Designing a minibinder against a CinA C-terminal domain

The surface that the binder covered was made of a beta strand, the loop that followed it and one face of a helical stretch, mixing hydrophobic side chains with charged ones. It belonged to a CinA C-terminal domain-containing protein from a Gammaproteobacteria bacterium, and the binder was a minibinder of 91 residues. All structures and changes in binding described here were computed from modelled interfaces, and none was measured.

Target sequence: MVNALIVANKTVATAESCTGGWIAKSITDIPGSSKCFLCGMVTYSDQSKKSILGIKSSILKDHGVVSEAVVREMSDKILKMNNSDLSVAVSGIAGPDGGSEDKPVGTVWISWSISSEGEVTSDAIKYNFIGERKLIRKQAVIIALKGLLERLVS

Starting binder sequence: MYKYDRETFIEKVEEYLKEKGRNIKLYPINSGVSMLFLAKSGQKPLLLIEIRQNKKDKNKADVFFLPFDEDVEGDKEIIKEAAEKFKKVVQ

Folding the sequences together gives this model.
């Protein structure tokens, strides 16, 4: 993925919640990543999503933090703030606490944003990942990175 | 995507792997856009399996594999074999 971004002369930024910086860490583990990786923000609390990413309180209140609306805002905002070509954001419930019947432990929204010719588009997918906290987070990291590569080469 | 079709894939792949001496279980991951599974040997996650409709031939399915951190080459090859054998296009 890092080599593909460099060859394409494309840049990426990340906004993480439940993955705690693991997406950014996985990208920066690859030598030469400074050529394509611009910024990773860990907005772990609701307040940090507002203060750092500028996500409106009404969106957080109306949709909840683990939602399509919020995760799309996260990926759009981090992309625009850094003028990156691509971005990925994750918001979810890694557990063991925080789940509900509607949003059980393992519920993770992932959003990818793409900038092309001055236009920003995004798409988001909800996953019901399995296992305990670390396994849920790892599944989210792998899928987020896969989604970046797919959108780069399409 | 029918739960039945997903369950049939799991059953056939797990049976094949068991016949080859592997106790590997597949766990579905709901996404609404593709058939996605986590393959585990006991507590050890091995890889993710994704099945999609082929872009050029809608009667065919493609299977994709996403490895975890650990080296799973031996198990990866036999899981790939099983998944290719039993893949189906989601109706």

On the target, the strand ran from I125 to N128, the loop held F129 and I130, and the helical face presented L135, K138, Q139, I142, I143, K146 and E150. The starting binder laid residues 27 to 33 along the strand and loop, while its sheet and a further loop covered the helical face. Each trial made one or two swaps in the best design so far, called the reference, which at first was the starting binder.

Trial 1 made the swap I29M in a binder loop, and the predicted affinity for the target was about the same. Isoleucine had packed against the target's F129, and the longer methionine touched I130 as well. Elsewhere, the binder's L48 reached Q139 and its F64 reached K146, while its D69 lost a salt bridge to K138. These shifts brought no clear net benefit, and the swap was not kept.

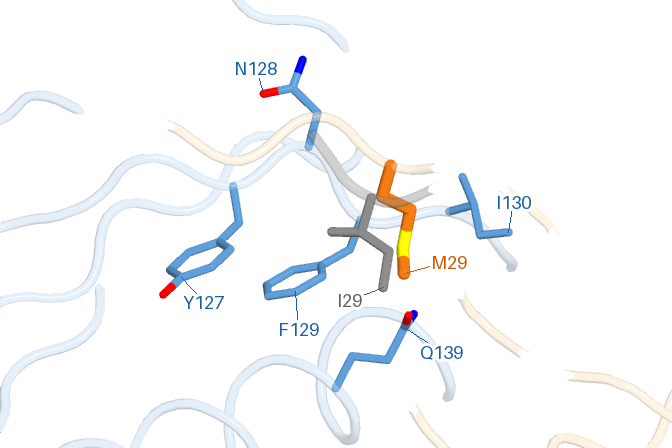
I29M is shown with the target's Y127, N128, F129, I130 and Q139, with the old side chain in gray, the new one in orange and target residues in blue. These views use one predicted model apiece and draw its polar contacts as dashes; some don't hold up in repeat predictions, and the text doesn't count them.

Trial 2 tried I29V, and the model said it left the interface about as strong as before. Valine, though smaller than isoleucine, also touched both F129 and I130 on the target, and the binder's L48 again reached Q139. This greasy patch apparently accepted hydrophobic partners of several sizes. The reference kept I29.

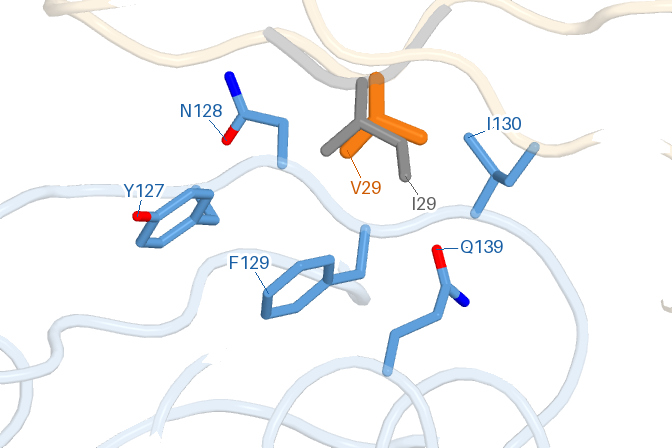
I29V is shown with the target's Y127, N128, F129, I130 and Q139.

Trial 3 combined E50D and R52E in the binder's third strand, and for this variant the predicted strength of binding shrank sharply. In the reference, E50 had formed a salt bridge with the target's K146, and R52 one with E150. Afterwards both D50 and E52 paired with K146, but both also lay near the negative E150, which had lost its positive partner. The backbone hydrogen bond to the target's N128 also moved from binder residue 30 to 29. Unbalanced negative charge was a likely cause of the drop, although neither swap was tested alone. Both were discarded.

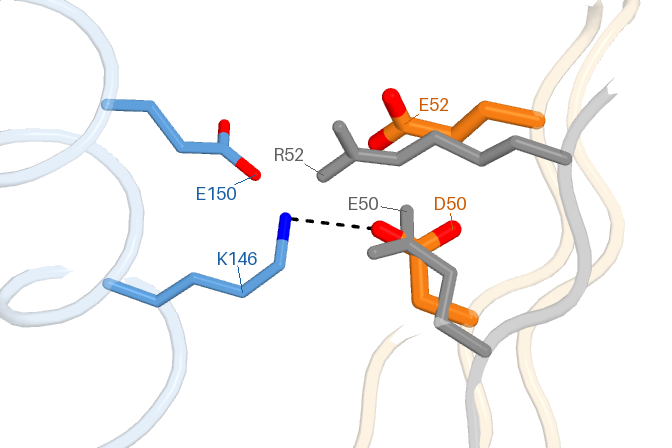
E50D and R52E are shown with the target's K146 and E150.

Trial 4 introduced L38W and P45M in the binder's second and third strands, after which the predicted affinity was much lower. L38 had packed against the target's I130 and L135. Tryptophan instead lay against Q139 and I142 and hydrogen bonded to Q139. P45 had touched L135, and methionine extended this to I130 and Q139. The hydrogen bond to N128 again slipped to binder residue 29, and S31 lost the target's Y127. The added bulk may have pushed the binder out of its fit despite the new contacts. Neither swap was kept.

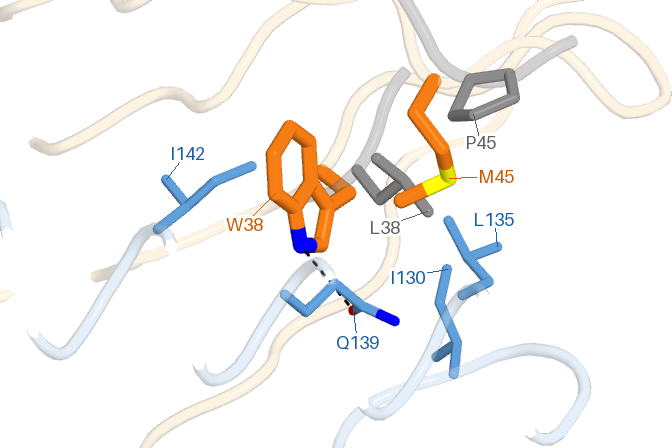
L38W and P45M are shown with the target's I130, L135, Q139 and I142.

Trial 5 made Y27R in the binder's first strand, and according to the model the strength of the interface was essentially intact. Tyrosine and arginine both packed against the target's I130. Arginine has a long hydrocarbon stem beneath its charge, which could probably stand in for the ring. With no clear gain, Y27 stayed.

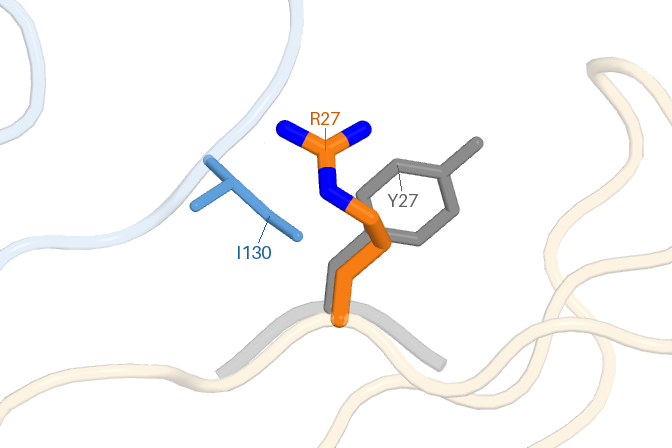
Y27R is shown with the target's I130.

Trial 6 tested D69S in a binder loop, and the predicted strength of binding persisted at about the same level. Aspartate had formed a salt bridge with the target's K138, whereas serine hardly reached it. That bridge seemed to contribute little, as is common for charge pairs open to water. The reference was unchanged.

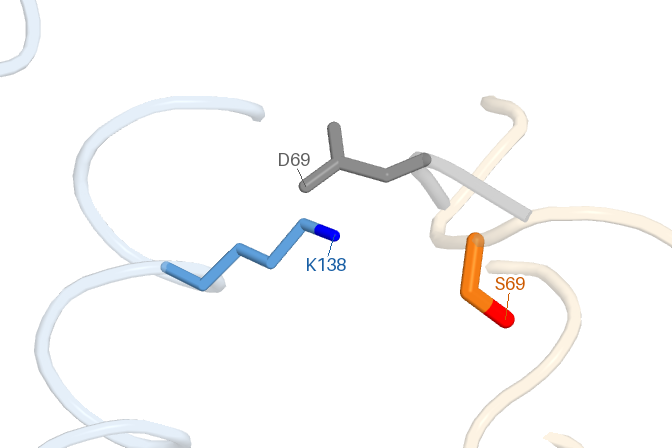
D69S is shown with the target's K138.

Trial 7 paired two loop swaps, N30E and F68L, and the predicted affinity was higher. Glutamate at binder position 30 kept the packing and backbone hydrogen bond that asparagine had made with the target's N128. F68 had spread over the target's L135, K138, Q139 and I142. The smaller leucine touched only K138 and I142 but added a hydrogen bond to K138 involving the backbone. The binder's L48 exchanged I142 for Q139, and its L38 lost L135. Leucine may have let the loop settle more favorably, but the credit could not be divided between the swaps. Both entered the reference.

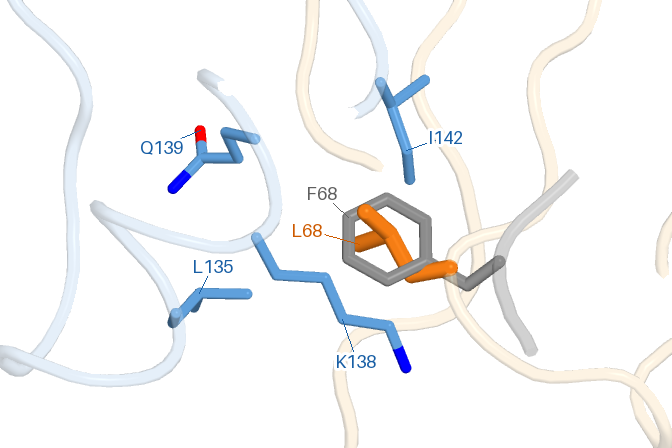
F68L is shown with the target's L135, K138, Q139 and I142.

Trial 8 combined V33W and L68D, and the model said they greatly weakened the interface. In the reference, V33 had packed against the target's I125, and L68 against K138 and I142. The variant could not be placed on the target with confidence, so its contacts were unknown. Tryptophan might have been too large beside I125, or aspartate ill suited to the hydrophobic I142. Both swaps were dropped.

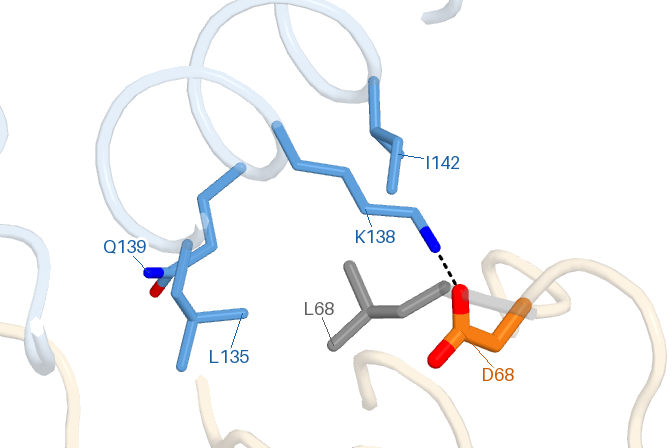
L68D is shown with the target's L135, K138, Q139 and I142.

Trial 9 made P28G and E30I, and for this variant the predicted strength of binding shrank. Proline and glycine at binder position 28 each only grazed the target's I130, and isoleucine kept the packing and backbone hydrogen bond that E30 had made with N128. Between them, the binder's I29 lost the contact with I130 that it had in the reference. Replacing rigid proline with flexible glycine might have loosened this segment, though E30I could equally have contributed. The pair was not kept.

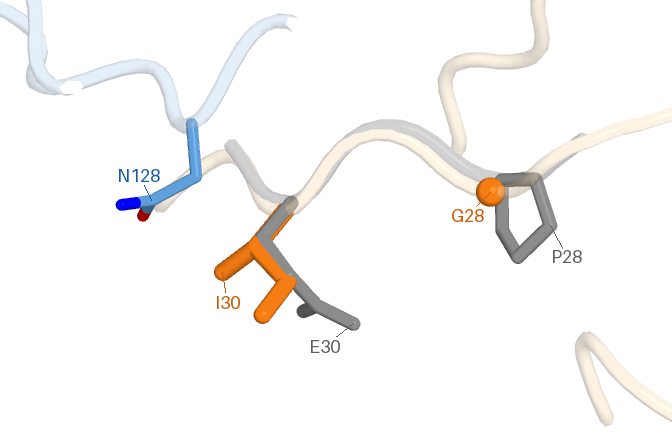
E30I and P28G are shown with the target's N128.

Trial 10 introduced E30M and P45M, after which the predicted affinity was far lower. E30 had lain against the target's N128 and P45 against L135, but the variant yielded no reliable bound arrangement to compare. P45M had now appeared in two large predicted losses, which cast suspicion on it without isolating it. The reference stood.

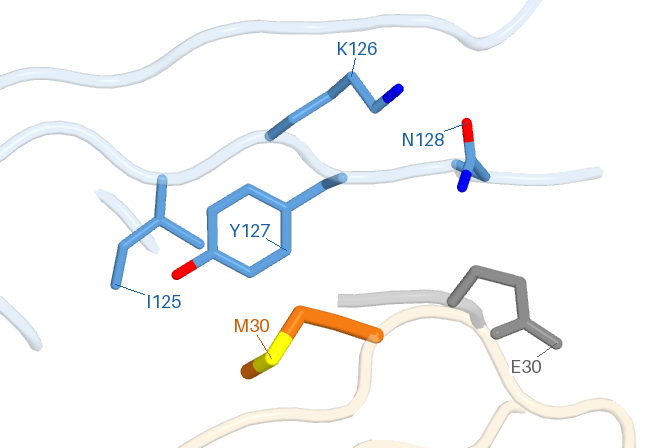
E30M is shown with the target's I125, K126, Y127 and N128.

Trial 11 tested the loop swap V33N, and the model said it left the interface about equally strong. Asparagine packed against the target's I125 just as valine had, suggesting that a compact polar side chain could serve there as well as a hydrophobic one. The reference kept V33.

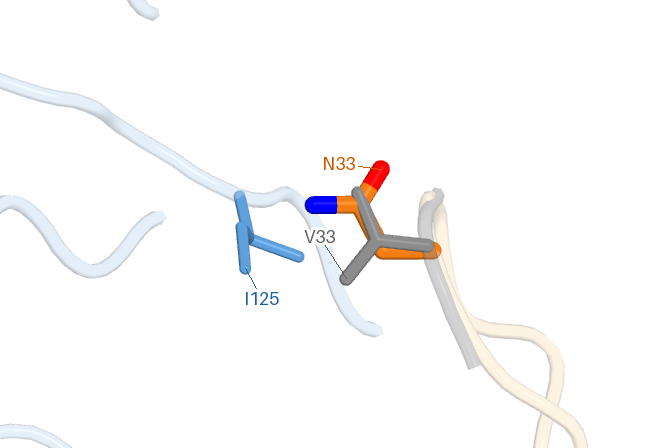
V33N is shown with the target's I125.

Trial 12 combined Y27R and I29L, and the predicted strength of binding fell. Arginine again took over tyrosine's contact with the target's I130. I29 had touched both F129 and I130, but leucine reached only I130. Y27R alone had made little difference in an earlier reference, and both methionine and valine at position 29 had held on to F129, so losing that contact was the likelier cause. Neither swap was carried forward.

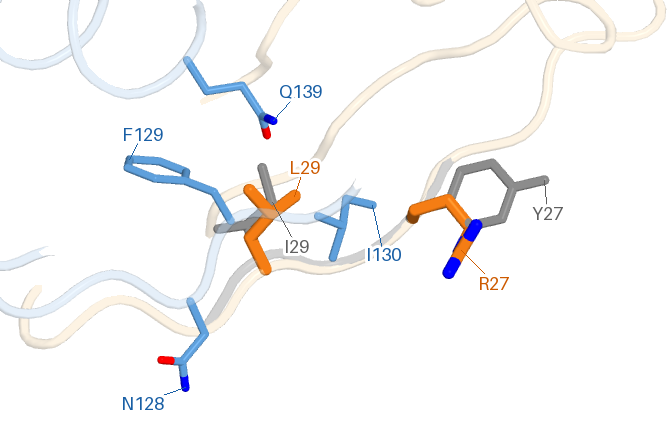
I29L and Y27R are shown with the target's N128, F129, I130 and Q139.

Trial 13 made A61V and F64W in the binder's fourth strand, and the predicted affinity was higher. Position 61 had no lasting contact with the target as either alanine or valine. At position 64, both rings packed against the target's K146, and the binder's E50 no longer sat close to the like-charged E150. Tryptophan may have covered the lysine's hydrocarbon stem better, and valine, which favors strands, may have steadied the sheet. Their effects were not separated, and both joined the reference.

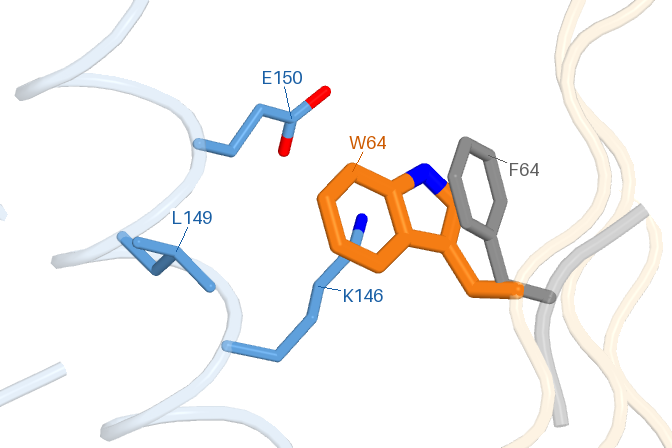
F64W is shown with the target's K146, L149 and E150.

Trial 14 returned to V33N, and the model said it strengthened the interface. Asparagine again replaced valine against the target's I125, but now the neighboring binder residue G32 gained a backbone-to-backbone hydrogen bond with K126. Asparagine adopts backbone shapes that valine resists, which may have let the loop pair further along the target's strand. The same swap had been neutral before A61V and F64W were present, so its benefit appeared to depend on context. It was kept.

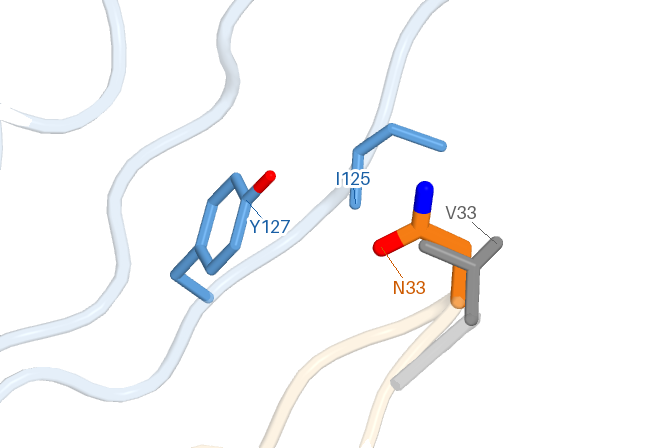
V33N is shown with the target's I125 and Y127.

Trial 15 tested L48F in the binder's third strand, and for this variant the predicted strength of binding shrank. Leucine had packed against the target's Q139 and I143, and phenylalanine added I142. However, the binder's N33 lost I125, L36 lost I143 and W64 lost K146, while E50 came close to E150 again. The larger ring probably gained its contact by propping the surrounding surfaces apart. L48 stayed.

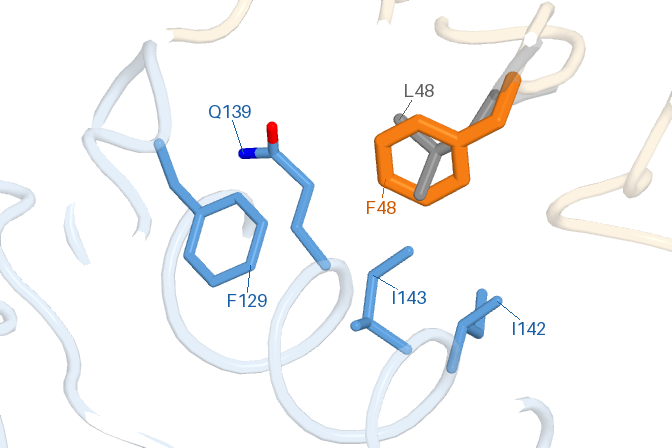
L48F is shown with the target's F129, Q139, I142 and I143.

Trial 16 made Y2K near the binder's N terminus and T8K in its first helix, after which the predicted affinity was lower. Neither position touched the target consistently, before or after, so the contacts did not explain the result. Both swaps were discarded.

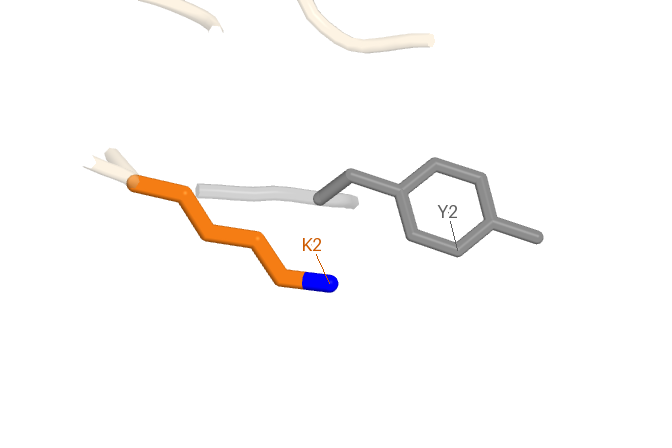
Y2K is shown with the old binder laid onto the new pose, with no target residue near enough to be drawn.

The best design overall was the reference from trial 14, which carried N30E, V33N, A61V, F64W and F68L. It was predicted to bind far better than the starting binder, and its interface was modelled with confidence.

Final binder sequence: MYKYDRETFIEKVEEYLKEKGRNIKLYPIESGNSMLFLAKSGQKPLLLIEIRQNKKDKNKVDVWFLPLDEDVEGDKEIIKEAAEKFKKVVQ

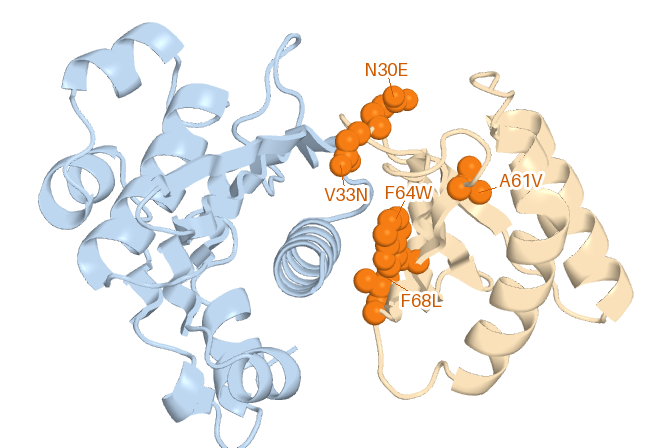
The whole final complex is shown with the target in pale blue, the binder in pale orange and the side chains that differed from the start as orange spheres.

Along the target's strand and loop, the predictions favored backbone hydrogen bonds from the binder's E30 and G32 to N128 and K126, with a compact asparagine at binder position 33 beside I125. They also favored a hydrophobic residue at position 29 that reached F129, whether isoleucine, valine or methionine. On the helical face, the best design used the binder's L36, L38, P45, L48, L66 and L68 to cover the hydrophobic surface running from I130 and L135 to I142 and I143. It laid W64 against the target's K146, and matched K146 and E150 with an acid at position 50 and a base at 52. Positions 27 and 69 were more forgiving.

The predictions disfavored extra bulk at binder position 48. With less certainty, because the swaps came in pairs, they also disfavored larger side chains at 33, 38 and 45, acids at 52 and 68, leucine at 29, glycine at 28 and hydrophobic residues at 30. Overall, they favored side chains that fitted without displacing their neighbors, with backbone pairing along the strand and balanced charges on the helical face.